Client: What is the starting design, and how does it sit on its target?

Consultant: It is a 90-residue helical minibinder, and the prediction finds no reliable placement for it on the target, a Uma2 family endonuclease from Verrucomicrobiota. All structures and outcomes here come from a structural model: plausible, but untested by experiment.

Client: Take these as the starting sequences.

Target: MSEAYEEVIQGEMVSRRPPPLAHETLVNRLHALVATALGPNAALQLLPPRASLQLADDCVLRPDLTVVRTAPELAGSARLYLVAEVLLPGDHHLDTFVKKQLWSDLRLPRLWMVDPRYLNVEVYGLGEYGFTLEDILAHHHPLTDPELPGLGCSMDELFARL

Binder: MSEKITEEEERKMEELLAKALRLMERGIPLTKEEFLELYEMAKEAGLGEAAKEPFEELLEEAEEEGEFSAGETFKAIFAIVSNRRERAKQ

Folding the sequences together gives this model.
């Protein structure tokens, strides 16, 4: 059973209720899939779920899944490669929009917005002017990433038995 | 109900998706008129039954938040169209 946690967004503390079991099951599945796909890849590191990320003086985020680069010359948000956020029932759309914009402003290369209500994943890549929606994955479409060649789980499989 | 999508229905689904996307790309909330027009377009595309509950929920959320989210509306429309297209393959 997960505990409540807090984030700081634009200097404002946001309290997050303990995520429900179905949310945590999905987060754990994503972590298992990514860990397996990473395998012996020493260039990337999967952080624990909701690892606390101090991204600026007024911004502390705790994403459900974070992959960082291990290259020793990188620091802070420049290390970020991939974040996945699993949407909670009842999330305010303004909070979701603000978080997505924050990740874009930090120049995060890859974002997955995982939506159990609609059983899909939105995949964003970073363009010159911010995030570009590259795909919306549903049904038989596989979750893939250029840096994680072992991925291939379909949305049907990802969202099964929640 | 027919599992096959007619050519006219497919065109209307594409028009619906394109409009919902353009509205989302503005980065501002929908007006109520825009929201209702998207619902009418969904009905015209043969998606009336599938769209009813999602649009009712979006309306309830808009009443709570004080605005119609273009992003949430696009997500719902995409899911409705995607589910319809998947059913047509079976």
């Amino acid at each position: 059973m997960s505990e409540a946690y807090e984030e700081v967004i634009q200097g404002e503390m946001v309290s997050r209720r303990p995520p429900p079991l179905a949310h945590e099951t999905l987060v754990n599945r994503l972590h298992a899939l990514v860990a397996t796909a990473l395998g012996p890849n020493a260039a990337l590191q999967l952080l624990p779920p909701r690892a606390s990320l101090q991204l600026a003086d007024d911004c502390v985020l705790r994403p459900d899944l974070t992959v960082v680069r291990t290259a020793p010359e990188l620091a802070g948000s420049a290390r970020l490669y991939l974040v996945a956020e699993v949407l909670l029932p009842g999330d305010h759309h303004l909070d979701t929009f603000v978080k997505k914009q924050l990740w874009s402003d930090l120049r995060l290369p890859r974002l997955w917005m995982v939506d159990p209500r609609y059983l899909n994943v939105e995949v964003y890549g970073l363009g010159e002017y911010g995030f570009t929606l590259e795909d919306i994955l549903a049904h038989h479409h596989p979750l893939t990433d250029p840096e994680l060649p072992g991925l291939g789980c379909s949305m049907d499989e990802l969202f099964a038995r929640l | 109900m027919s599992e096959k999508i007619t050519e006219e229905e497919e065109r209307k689904m594409e028009e619906l998706l394109a409009k919902a996307l353009r509205l989302m790309e503005r980065g501002i909330p929908l007006t109520k008129e825009e929201f209702l027009e998207l619902y009418e377009m969904a009905k015209e595309a043969g998606l009336g039954e599938a769209a009813k509950e999602p649009f009712e929920e979006l309306l309830e959320e808009a009443e709570e938040e004080g605005e119609f989210s273009a992003g949430e509306t696009f997500k719902a429309i995409f899911a409705i169209v995607s589910n319809r297209r998947e059913r047509a393959k079976q």

What happens with E to W at position 57, in the binder's third helix?

Consultant: Without a settled pose, E57 has no known partner. The variant scores below the start, which remains the incumbent, meaning the best design so far. W57 finds no dependable site either, so contacts cannot explain the drop.

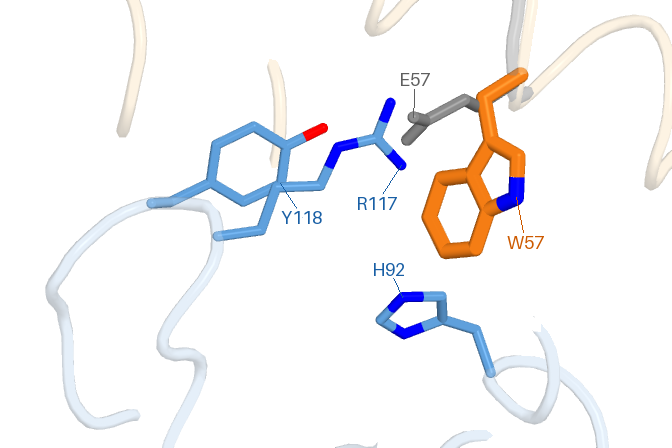
E to W at position 57 near target H92, R117 and Y118, with the old binder overlaid on the new pose, the old side chain gray, the new orange and target residues blue. Throughout, dashed lines are the polar contacts of just the one model drawn; some don't hold up in repeat predictions, and the text doesn't count them.

Client: And E to R at position 61, along the same helix?

Consultant: E61 likewise has no assignable contacts. The predicted effect is negative, and the start stays. Reversing the charge leaves the placement uncertain.

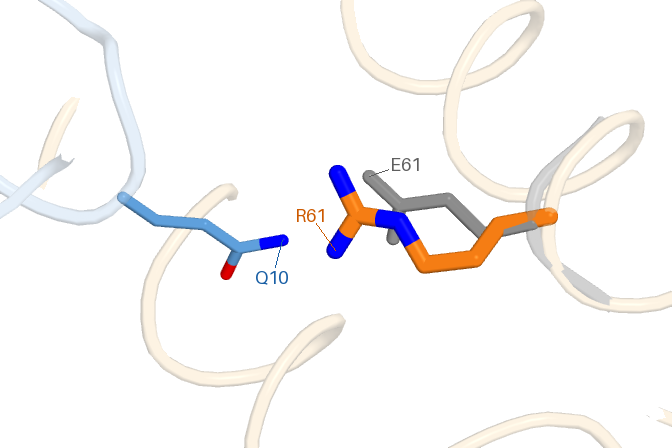
E to R at position 61 near target Q10, with the old binder overlaid on the new pose.

Client: What about A to R at position 76, in helix 4?

Consultant: A76 has no established neighbor on the target. This variant comes out behind in the prediction and is dropped. There is still no credible interface to interpret.

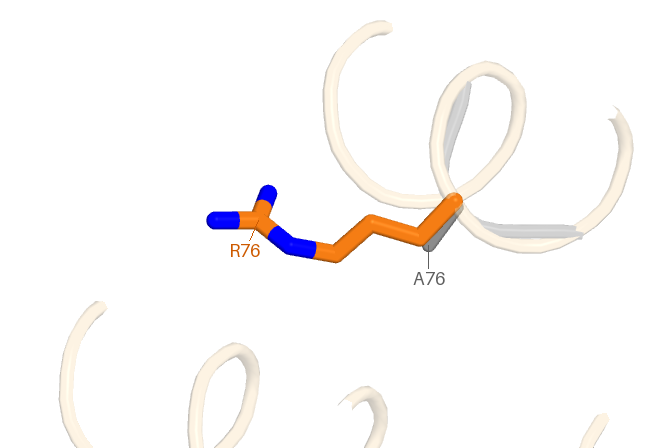
A to R at position 76, with the old binder overlaid on the new pose and no target residue close enough to draw.

Client: Next door, K to R at position 75?

Consultant: K75 also lacks a defined partner. Predicted affinity increases sharply, making this the incumbent. The binder now settles, with R75 lying against target T96, Y118 and E122 and forming a salt bridge to E122, despite the like charge of target K100 nearby. Both residues are positive, so the gain probably comes from arginine's flat guanidinium group, which offers more packing surface and hydrogen bonds than lysine's amine.

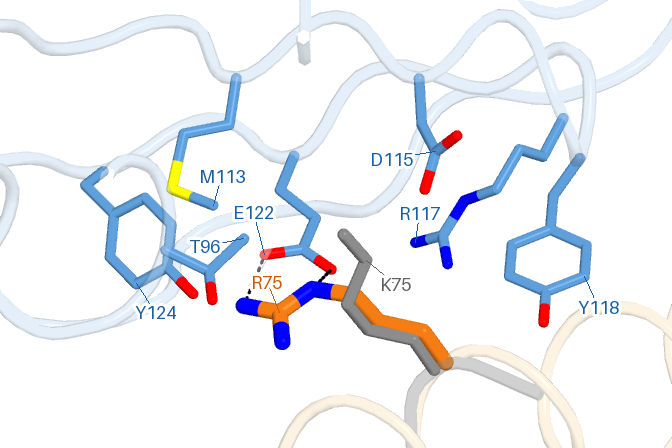
K to R at position 75, with target residues including T96, D115, Y118 and E122.

Client: How does L to F at position 21 fare, in helix 1?

Consultant: L21 only grazes target L133. The edit is predicted to be neutral and is not kept. The larger ring makes the same glancing contact, apparently burying little more.

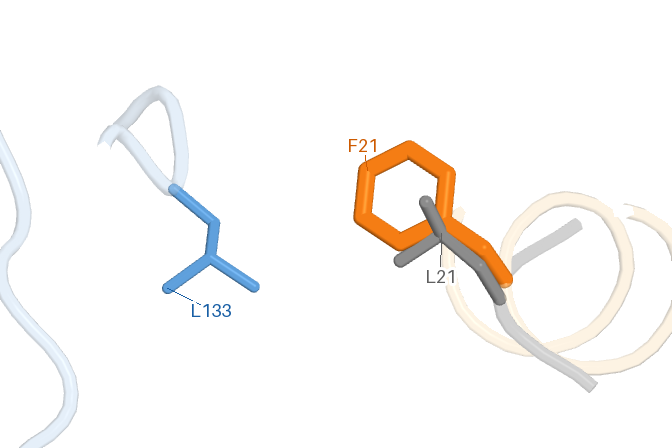
L to F at position 21 beside target L133.

Client: Suppose we combine M to R at position 24 with P to D at position 54?

Consultant: M24, in helix 1, brushes target Y124 and L133, while P54, in helix 3, has no consistent contact. The pair scores above the incumbent and replaces it. R24 forms a salt bridge with target E122 and a hydrogen bond to Y124, though it sits near K100. D54 just reaches target Y118.

The pose also shifts. Binder E57 and E61 gain salt bridges to target R117, and R75 exchanges its bridge to E122 for one to D115, moving clear of K100. Binder S82 loses its hydrogen bond to target H139. Better charge pairing overall may explain the gain, but neither edit can be credited alone.

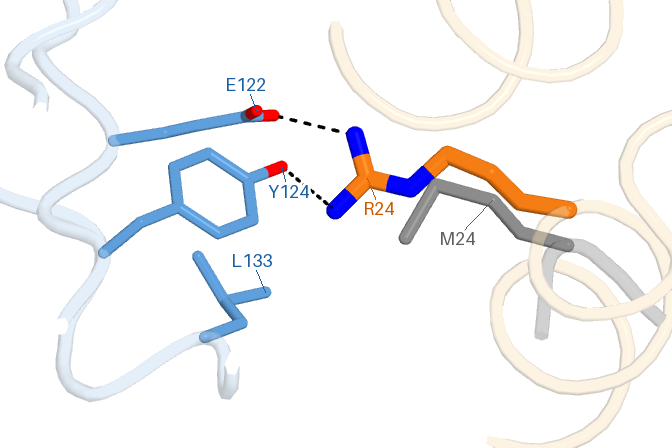
M to R at position 24, with target E122, Y124 and L133.

Client: What of F to L at position 78 together with A to Y at position 79?

Consultant: Both lie in helix 4, F78 against target I136 and A79 against Y118. The variant comes out level in the prediction, so neither edit is carried forward. L78 touches target N120 and I136, and Y79 touches Y118 and L119. The edits might each do little, or might cancel.

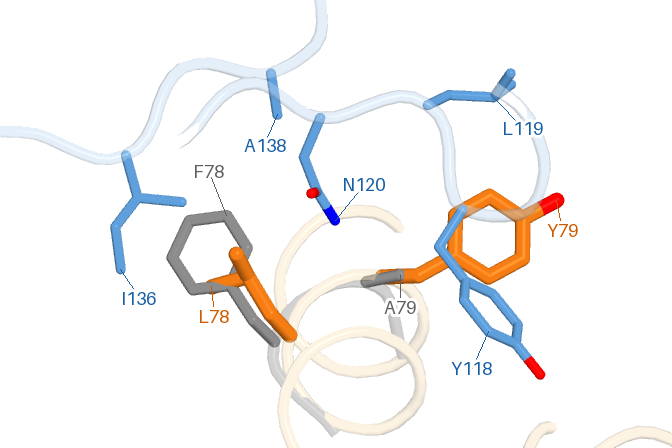
F to L at position 78 and A to Y at position 79, with target Y118, L119, N120, I136 and A138.

Client: And R to K at position 75, paired with F to L at position 78?

Consultant: R75 rests on target D115 and E122, with a salt bridge to D115, and F78 rests on I136. Predicted affinity decreases steeply, and the incumbent stands. The binder no longer has a reliable pose. Lysine is the likelier cause, since the earlier designs with K75 also went unplaced while L78 has been tolerated, but these edits are not separated here.

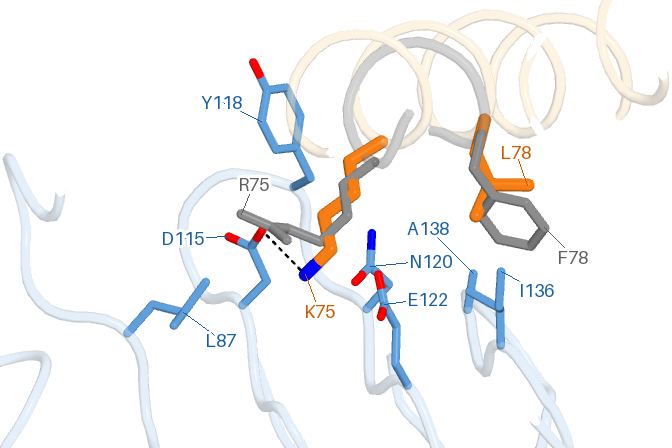
R to K at position 75 and F to L at position 78, with target residues including D115, E122 and I136.

Client: What does E to W at position 61 do?

Consultant: E61 forms a salt bridge with target R117. The edit is predicted to be strongly deleterious and is discarded. W61 leans on target P89 and R117, but that packing seemingly cannot replace the charge pair, and its bulk may also fit poorly.

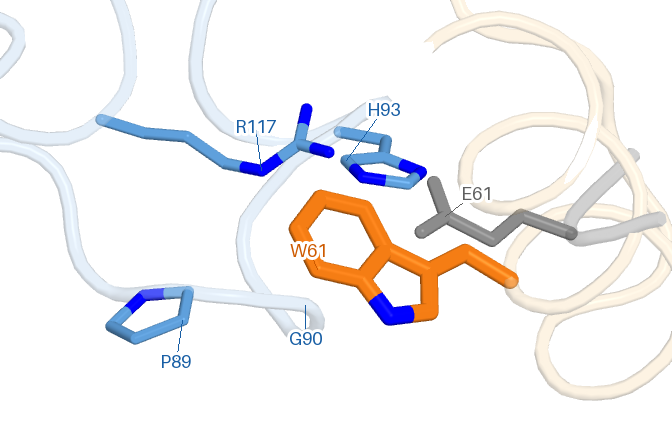
E to W at position 61, with target P89, G90, H93 and R117.

Client: And E to Q at position 57?

Consultant: E57 pairs with the same R117. The variant scores about even with the incumbent, which stays. Q57 keeps only a faint contact with R117, and binder R75 stops packing on target E122. This bridge looks dispensable, perhaps because E61 still supplies a negative charge.

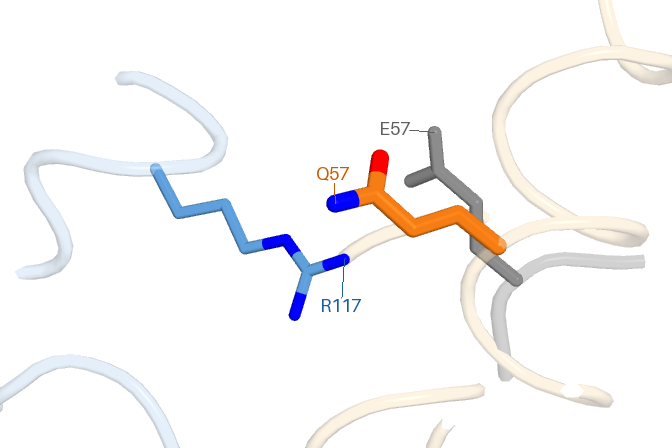
E to Q at position 57 beside target R117.

Client: What about A to Y at position 79 by itself?

Consultant: A79 sits against target Y118. The predicted effect is positive, and this becomes the incumbent. Y79 covers both Y118 and L119, and binder S82 regains its hydrogen bond to target H139. The ring probably buries surface that alanine cannot reach. This also suggests that L78 offset the benefit in the earlier pair.

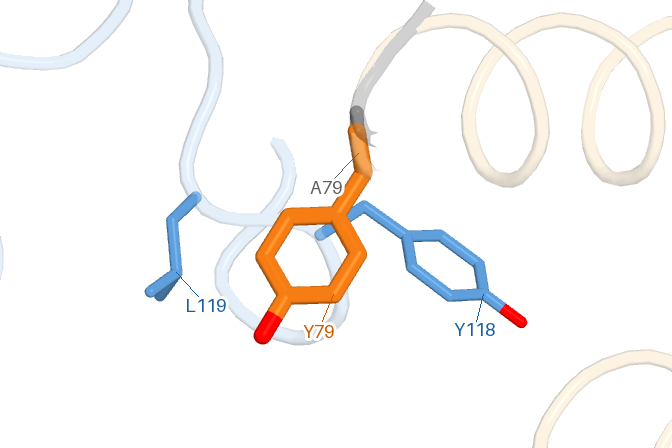
A to Y at position 79, with target Y118 and L119.

Client: How about A to L at position 76?

Consultant: A76 also touches target Y118. Predicted affinity is essentially unchanged, so alanine stays. L76 meets the same tyrosine and nothing new, suggesting that extra bulk has little to do here.

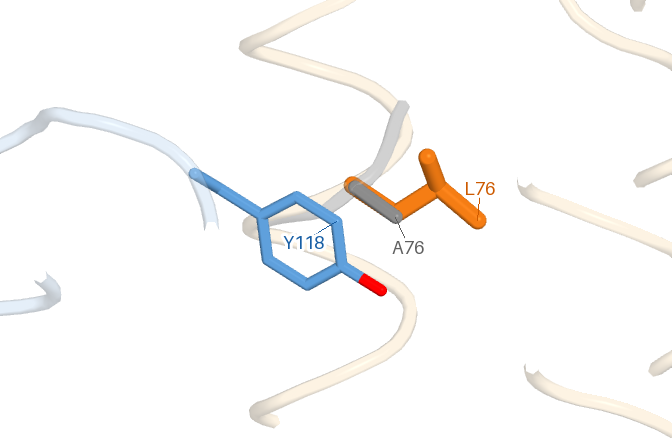
A to L at position 76 beside target Y118.

Client: What follows from R to V at position 75?

Consultant: R75 now packs against target L87, D115 and E122, retaining its bridge to D115. The variant comes out far behind in the prediction and is set aside. V75 touches only Y118, and a new contact between binder S69 and target H93 does not compensate. Valine presumably lacks the reach and charge for this acidic site, while the lysine variants suggest that charge alone is insufficient.

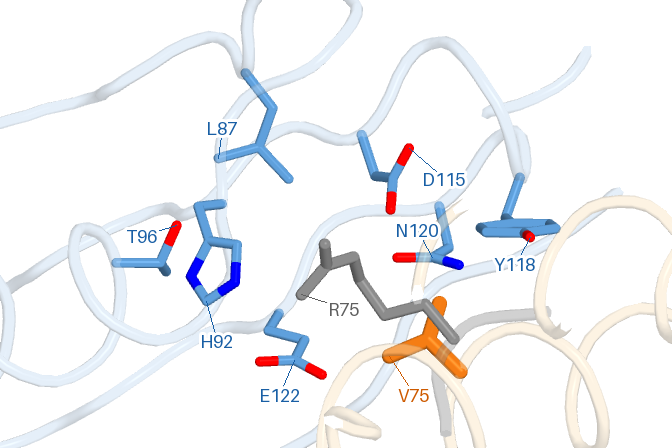
R to V at position 75, with target residues including L87, D115, Y118 and E122.

Client: And L to E at position 36, in helix 2?

Consultant: L36 makes no lasting contact with the target. The predicted effect is negligible, and the incumbent holds. E36 also stays off the interface, which probably explains that. Elsewhere, binder E72 nears the like charge of target D115, and R75 loses its packing on E122.

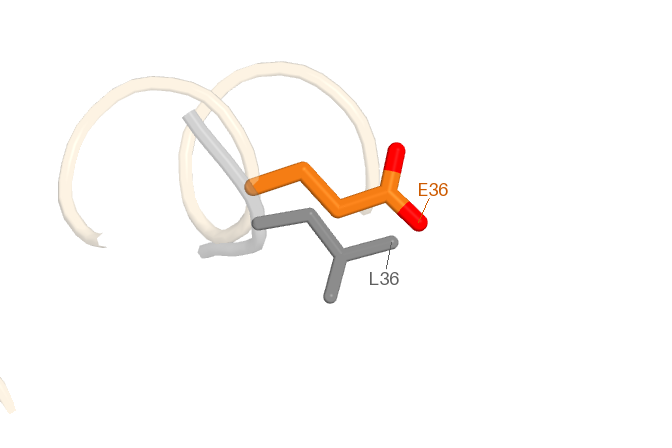
L to E at position 36, with no target residue close enough to draw.

Client: What about E to L at position 67, in the loop before helix 4?

Consultant: E67 skims target H93. The edit is predicted to be neutral and is not adopted. L67 packs against H93, and binder R75 adds a backbone hydrogen bond with target N120. The contacts do not explain why these additions bring no gain.

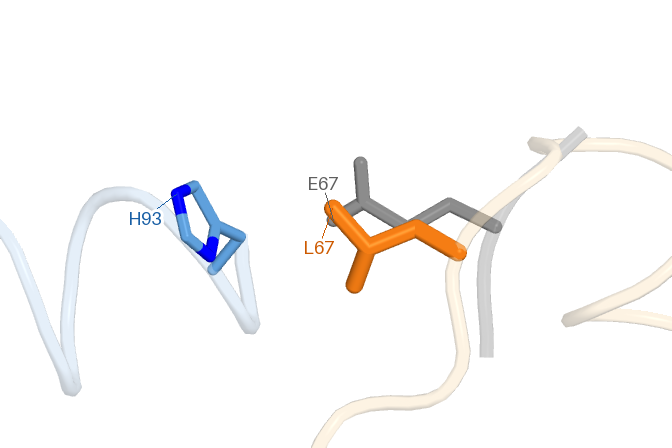
E to L at position 67 beside target H93.

Client: So which design is best overall?

Consultant: The incumbent carrying R24, D54, R75 and Y79. It scores far above the start, with a confidently predicted interface.

Its sequence is: MSEKITEEEERKMEELLAKALRLRERGIPLTKEEFLELYEMAKEAGLGEAAKEDFEELLEEAEEEGEFSAGETFRAIFYIVSNRRERAKQ

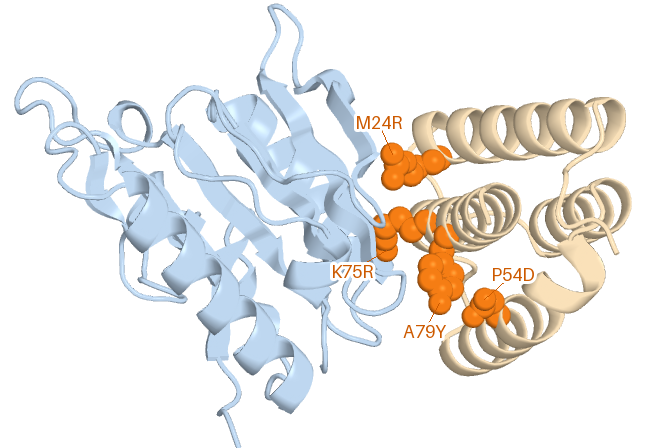
The final complex, with the target pale blue, the binder pale orange and the side chains changed from the start as orange spheres.

Client: What does this target want from a binder?

Consultant: The predictions favor complementary charges beside aromatic packing, with helix 4 supplying most of the interface. Arginine at binder position 75 matters most, reaching target D115, E122 and L87. Glutamate at 61 pairs with target R117, joined by binder E72 and the more replaceable E57. R24 answers target E122, though its benefit is only seen together with D54.

For packing, they favor tyrosine at 79 over target Y118 and L119, and probably phenylalanine at 78, which joins binder F74 on target I136. Alanine suffices at 76. Binder S82 and N83 hydrogen bond to target H139, but no variant tests them.

They argue against lysine or valine at 75 and tryptophan in place of E61. Larger or greasier side chains at 21, 67 and 76 add no predicted affinity, so an extra contact is not by itself a reason to keep an edit.